Student: How does a small protein grip a surface that mixes greasy helical side chains with a strand whose backbone needs hydrogen-bond partners? That is the problem posed by this site on a Holliday junction resolvase.

The target is: MGAVRMTHKGKFKDKNAQRYLAYKSAIQWQLKQQLKGHKLFTGPVHVEIWFNMPIPASWSGKKKAEAVGTRHCKKPDIDNLTKGLFDSLNQLIWTDDNQVASMTVYKVYAESPGIEVLVKEVAA

The starting minibinder, 63 residues long, is: QNSDIDFKGLRLIELPRGRAVVEIIYEDSNGRERRTSKTFDRPPRSFFEFFAMIAEVDLLAAQ

Predicted complex (target, then binder):
């Protein structure tokens, strides 16, 4: 069930929120060192997101094969997943979430569960 | 200005037996789309862990 069961971080007490922010800052610094010569997006972007959801192991092989790529209409909610993802990507990939001027988001059954995010700069 | 490396995307791919791949997609200074990735021995359990895994992918190793 792994990563596609990820949720928003949940409610944090003040000291836990401070630890989270410190870890985020350290990770951002590390990634900025790796991205030498790359500038974070500072203008408007379009974001495409696929939440690739696991197919239940209890389904028959035929039912699993037919399910691949079809719409996933169960928990978790797509808006909660998107919010959790944006909280992770803010100041890592773009400077501010307000730069996301448009997006498309899909939640589908997949053989290989996971997340795909594509980012494109758009004209203002 | 911003012509050397352009970020294009991220992928998290869950593998059998509880492994996972985190992949960064970018455009190099020659305009070619490149992908670099790292395999982890477990999938992230939170978006914070996913965030930490993204930082561990070494873009320079792909060059």
């Amino acid at each position: 069930m792994g990563a596609v069961r990820m949720t928003h971080k949940g409610k944090f007490k003040d000291k836990n929120a401070q630890r989270y922010l410190a870890y985020k800052s350290a990770i951002q610094w590390q990634l900025k060192q790796q991205l030498k010569g790359h500038k974070l997006f500072t203008g408007p972007v379009h974001v495409e997101i696929w939440f690739n959801m696991p197919i239940p192991a209890s389904w028959s092989g035929k039912k699993k094969a037919e399910a691949v790529g079809t719409r996933h209409c169960k928990k978790p909610d797509i808006d909660n997943l998107t919010k959790g993802l944006f909280d992770s990507l803010n100041q890592l990939i773009w400077t501010d979430d307000n730069q996301v001027a448009s997006m498309t988001v899909y939640k589908v059954y997949a053989e290989s569960p996971g997340i795909e995010v594509l980012v494109k700069e758009v004209a203002a | 200005q911003n012509s050397d490396i352009d970020f294009k995307g991220l992928r998290l791919i869950e593998l059998p037996r509880g492994r996972a791949v985190v992949e960064i997609i970018y455009e190099d200074s020659n305009g070619r789309e490149r992908r670099t990735s790292k395999t982890f021995d477990r999938p992230p359990r939170s978006f914070f862990e996913f965030f930490a895994m993204i930082a561990e992918v070494d873009l320079l190793a792909a060059q």

Tutor: It has to match both kinds of chemistry in one shape. The structures and binding outcomes here are computational estimates, and none has been measured. Each candidate makes its swaps in the binder and is compared with the best design so far.

Student: Is binding to the target enhanced by p.Arg11Lys?

Tutor: No, it is predicted to be greatly diminished. Arg11, on the binder's first strand, rests against target Glu116, while the lysine candidate cannot be placed reliably. The charge is unchanged, so arginine's reach or flat guanidinium group may matter.

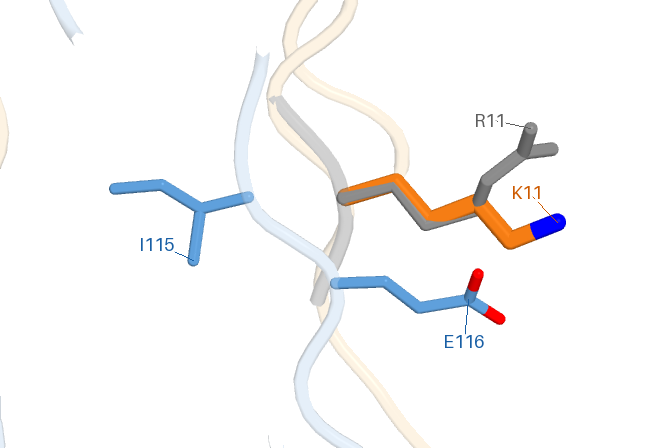
The p.Arg11Lys swap is overlaid on the earlier pose, with the old side chain gray, the new one orange, and target Ile115 and Glu116 blue. Throughout, dashed lines are the polar contacts of just the one model drawn; only those that persist from model to model count as bonds in the text.

Student: Does binding survive p.Leu10Lys + p.Ile25Leu intact?

Tutor: No, modelled binding weakens sharply, and no convincing arrangement emerges. Binder Leu10 pairs its backbone with target Val117, and Ile25, on the binder's second strand, grazes target Leu118. A charge beside the paired strands could be costly, but neither swap is tested alone.

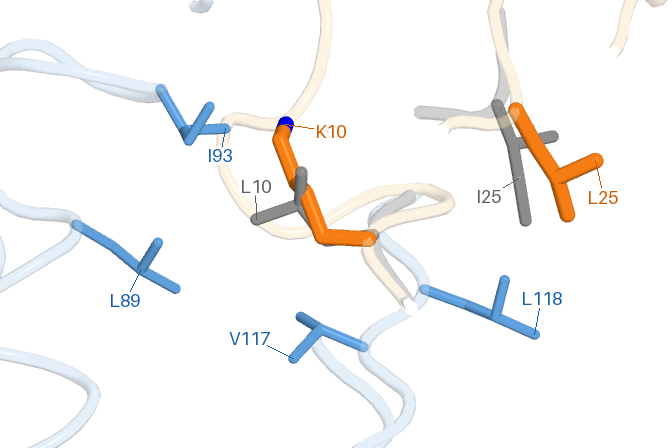
The p.Leu10Lys + p.Ile25Leu swaps are overlaid on the earlier pose near target Leu89, Ile93, Val117 and Leu118.

Student: Does the p.Asn2Trp candidate lose affinity?

Tutor: Yes, much of its predicted affinity is lost. Asn2, in the binder's opening loop, only brushes target Gly37, yet tryptophan leaves the placement uncertain. So faint a contact doesn't explain the loss.

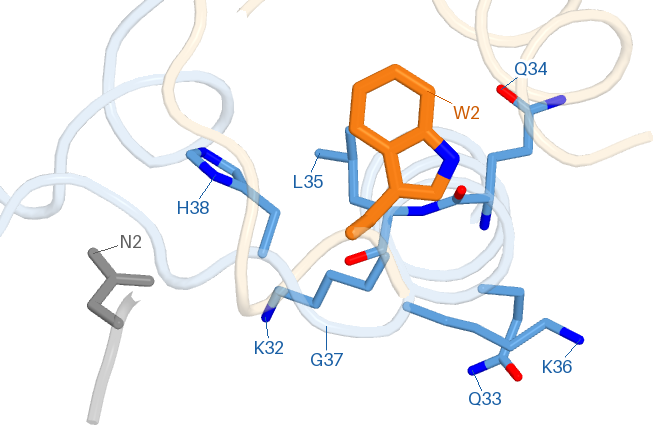
The p.Asn2Trp swap is overlaid on the earlier pose beside target Lys36, Gly37 and His38.

Student: Any binding penalty from p.Ala55Phe?

Tutor: Yes, a large computed penalty. Ala55, on the binder's helix, nestles against target Ile27 and Leu31, and its backbone hydrogen-bonds to target Gln34. Phenylalanine yields no dependable complex, perhaps because the ring lacks room.

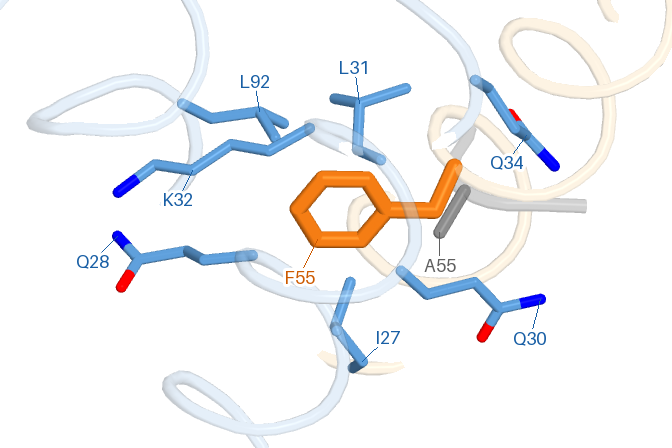
The p.Ala55Phe swap is overlaid on the earlier pose among target Ile27, Leu31 and Gln34.

Student: Is binding enhanced by p.Val57Ala?

Tutor: No, it is expected to be much diminished, with the docking unresolved. The binder's helical Val57 hydrogen-bonds to target Gln34 through its backbone. Alanine could do that too, so the contacts leave this unexplained.

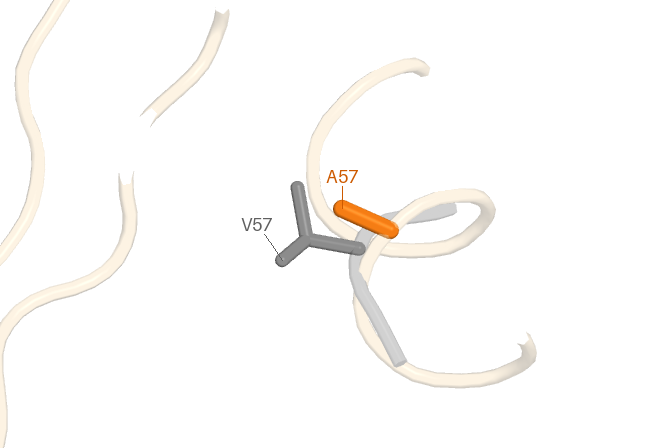
The p.Val57Ala swap is overlaid on the earlier pose, with no target residue near enough to draw.

Student: Does binding survive p.Leu12Phe + p.Glu14Gln intact?

Tutor: No, it weakens in the prediction. These binder strand residues pair their backbones with target Ile115 and Pro113, respectively. Leu12 also lies against target Ala3 and Ile115, while Glu14 hydrogen-bonds to the backbone of target Ala3 and Val4. The candidate has no trustworthy placement, and either added bulk or lost charge could be responsible.

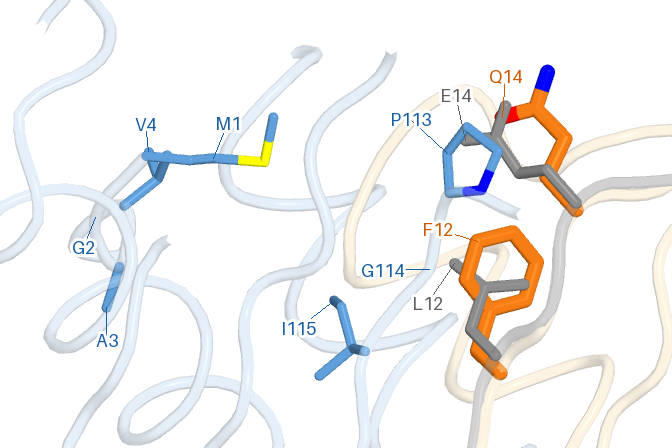
The p.Leu12Phe + p.Glu14Gln swaps appear with target Ala3, Val4, Pro113 and Ile115.

Student: Does p.Phe48Ser cost the binder affinity?

Tutor: No, predicted affinity is about preserved. Phe48, on the binder's helix, leans on target Tyr20, Tyr23 and Ile27, whereas serine merely skims target Met6 and both tyrosines. Binder Leu12 and Glu14 also lose contacts near the target's amino terminus. The ring seems dispensable here, but without a gain the swap is set aside.

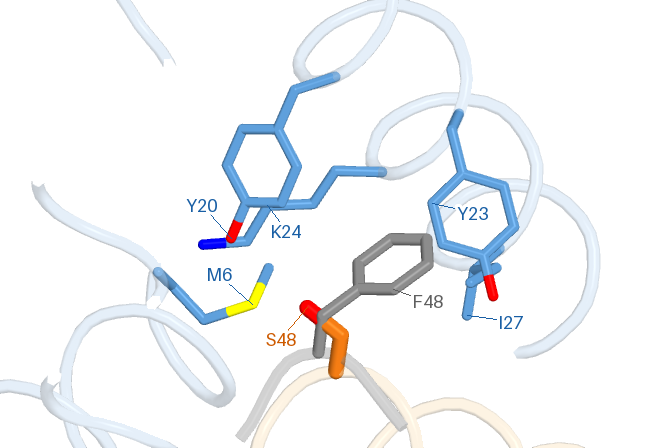
The p.Phe48Ser swap appears with target Met6, Tyr20, Tyr23 and Ile27.

Student: Any binding penalty from p.Leu12Ile?

Tutor: Yes, a penalty is predicted. Leucine fits against target Ala3 and Ile115, but its isomer gives no reliable pose. Together with the earlier phenylalanine candidate, this suggests that shape matters here as well as greasiness.

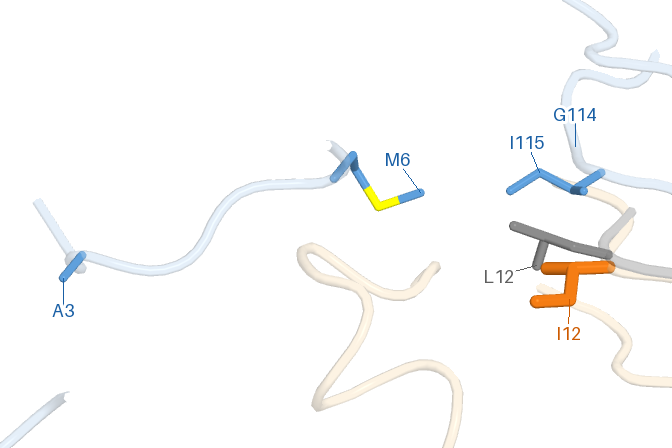
The p.Leu12Ile swap appears with target Ala3, Met6 and Ile115.

Student: Does p.Phe7Leu enhance binding?

Tutor: No, computed binding is greatly diminished. Phe7, on the binder's first strand, sits among target His38, Ile93 and Val119. With leucine the complex is poorly defined, possibly because the smaller side chain underfills that space.

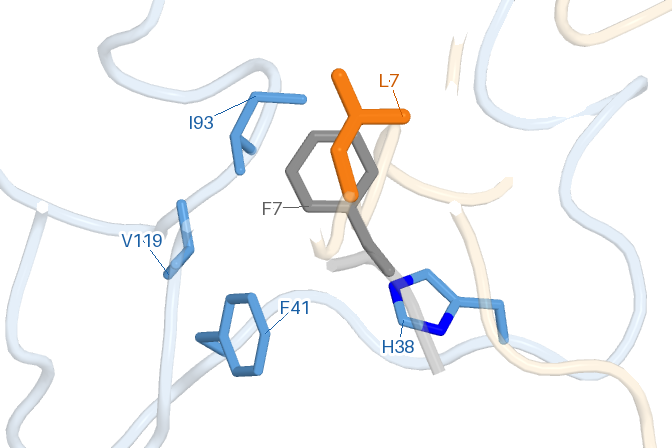
The p.Phe7Leu swap is overlaid on the earlier pose among target His38, Phe41, Ile93 and Val119.

Student: Does binding survive p.Asp6Gln intact?

Tutor: Yes, and it is predicted to improve. Asp6, on the same strand, hardly reaches target His38. Glutamine hydrogen-bonds to the backbone of target Lys39 and rests on target Phe41, although binder Phe7 loses its hydrogen bond to target His38 and its contact with Val119. A longer, neutral side chain probably suits this aromatic neighborhood. Gln6 is carried forward.

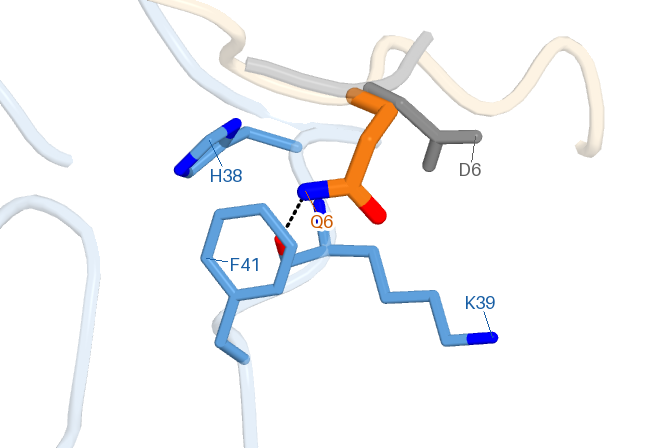
The p.Asp6Gln swap appears with target His38, Lys39 and Phe41.

Student: Does the p.Ala55Arg candidate lose affinity?

Tutor: Yes, modelled affinity falls. Arginine keeps alanine's contact with target Leu31 and lies against target Gln34, but the backbone hydrogen bond to that glutamine disappears. As with phenylalanine, size is a plausible problem.

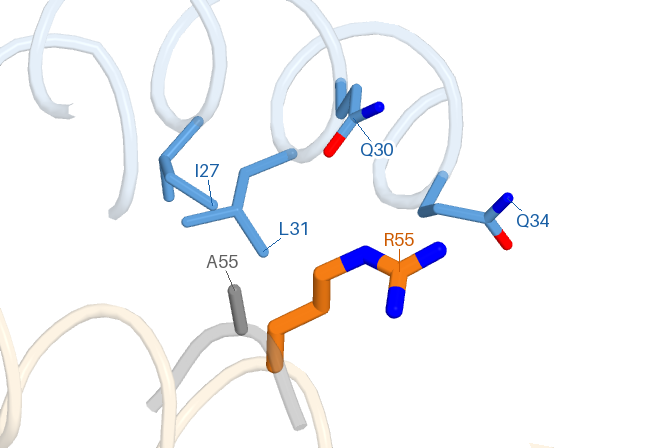
The p.Ala55Arg swap appears with target Ile27, Leu31 and Gln34.

Student: Any binding penalty from p.Phe51Arg?

Tutor: None; it's a large predicted bonus. The binder's helical Phe51 contacts target Ile27, Gln28, Leu31 and Ser88. In a shifted pose, arginine lies along target Ser88 and Leu92 and hydrogen-bonds to the backbone of Ser88 and Asn90. Carbonyls at a helix's end often lack partners, which may explain why a donor helps.

Binder Phe7 regains target Val119 and binder Ile54 meets target Leu92, while some contacts go, including Gln6's bond to target Lys39. Arg51 joins Gln6 in the best design so far.

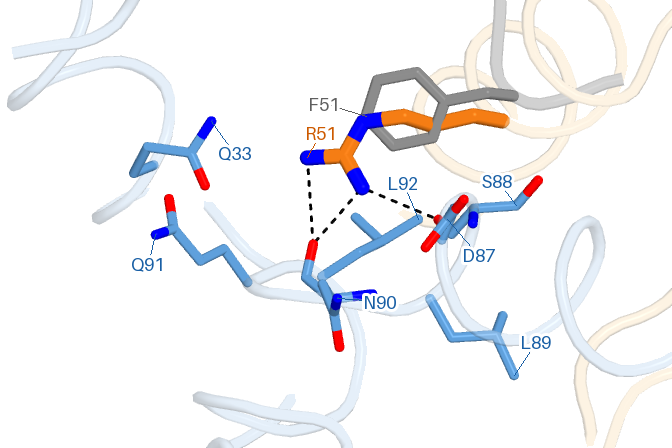
The p.Phe51Arg swap appears with target Ser88, Asn90 and Leu92.

Student: Is binding enhanced by p.Glu14Phe?

Tutor: No, it is diminished in the model. Binder Glu14 pairs its backbone with target Pro113, whereas phenylalanine pairs with and presses on target Ile115 in a different pose. The ring may favor a poorer alignment of the strands.

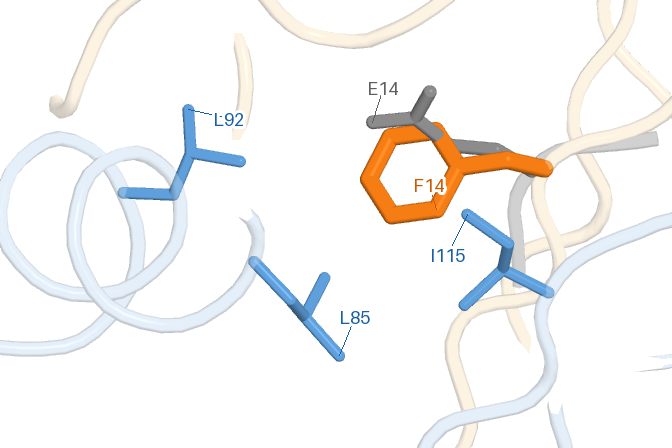
The p.Glu14Phe swap appears with target Leu85, Leu92 and Ile115, with the old binder overlaid on the new pose.

Student: Does binding survive p.Phe47Pro + p.Asp58Leu intact?

Tutor: Yes, and predicted binding improves. Early in the binder's helix, proline trades phenylalanine's contacts with target Leu81 and Leu85 for Met6 and Asp87, keeping Gly84 and the backbone hydrogen bond to Ser88. Farther along, binder Asp58 has no steady partner, but leucine reaches target His38 and Leu92.

The pose shifts, and binder Arg51 gains a bond to the backbone of target Gln91. Proline often suits a helix's first turn and leucine adds nonpolar contact, so either could help. Both are kept.

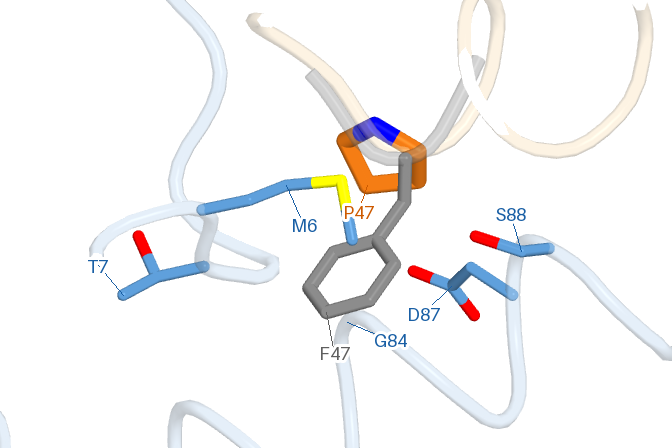
The p.Phe47Pro swap appears with target Met6, Gly84, Asp87 and Ser88, with the old binder overlaid on the new pose.

Student: Does the p.Phe7Tyr candidate lose affinity?

Tutor: Yes, a loss is expected. Either ring touches target Phe41, Ile93 and Val119, but the pose shifts and binder Leu59 moves from target Leu35 to Leu31. Since leucine also fares poorly at position 7, this nonpolar patch may prefer a ring without a hydroxyl.

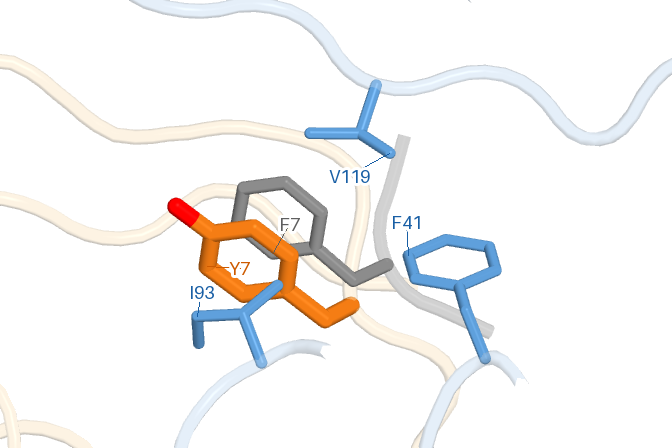
The p.Phe7Tyr swap appears with target Phe41, Ile93 and Val119.

Student: Any binding penalty from p.Ala62Asn?

Tutor: None is predicted, and no bonus either. At this end of the binder's helix, neither residue holds a lasting contact with the target. Alanine stays.

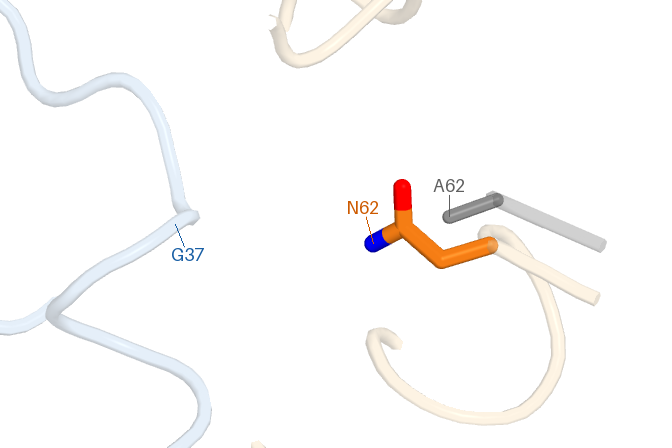
The p.Ala62Asn swap appears with target Gly37.

Student: Which design comes out best overall?

Tutor: The one carrying p.Asp6Gln + p.Phe47Pro + p.Phe51Arg + p.Asp58Leu. Its predicted binding is far better than the starting design's, and its interface is modelled with confidence.

Its sequence is: QNSDIQFKGLRLIELPRGRAVVEIIYEDSNGRERRTSKTFDRPPRSPFEFRAMIAEVLLLAAQ

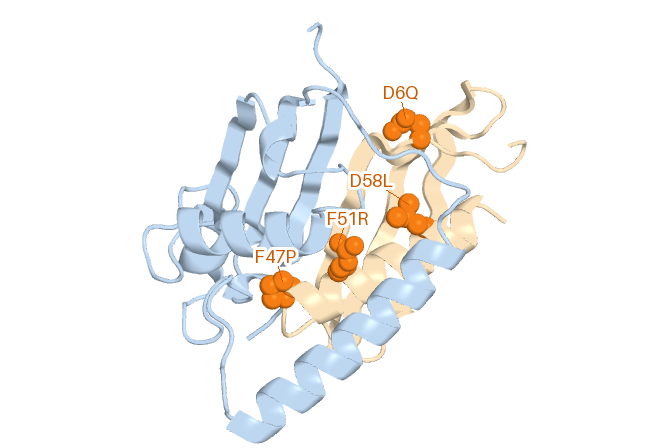
The whole final complex shows the target in pale blue, the binder in pale orange, and side chains that differ from the start as orange spheres.

Student: So what does this target want from a binder?

Tutor: The predictions favor a strand whose positions 8, 10, 12 and 14 pair with the backbone of target Val119, Val117, Ile115 and Pro113. Along that binder strand, they prefer neutral Gln6, an unsubstituted ring at Phe7, Arg11 over lysine, Leu12 over isoleucine, and Glu14 over phenylalanine.

On the binder's helix, they favor Arg51 donating hydrogen bonds to the backbone of target Asn90 and Gln91, a small residue at 55, and Pro47 with nonpolar Leu58, supported only as a pair. Positions 48 and 62 tolerate the polar swaps tried. The predictions argue against bulk at 55, tryptophan at 2, alanine at 57, and Lys10 combined with Leu25, and against assuming that a conservative swap on the pairing strand is harmless.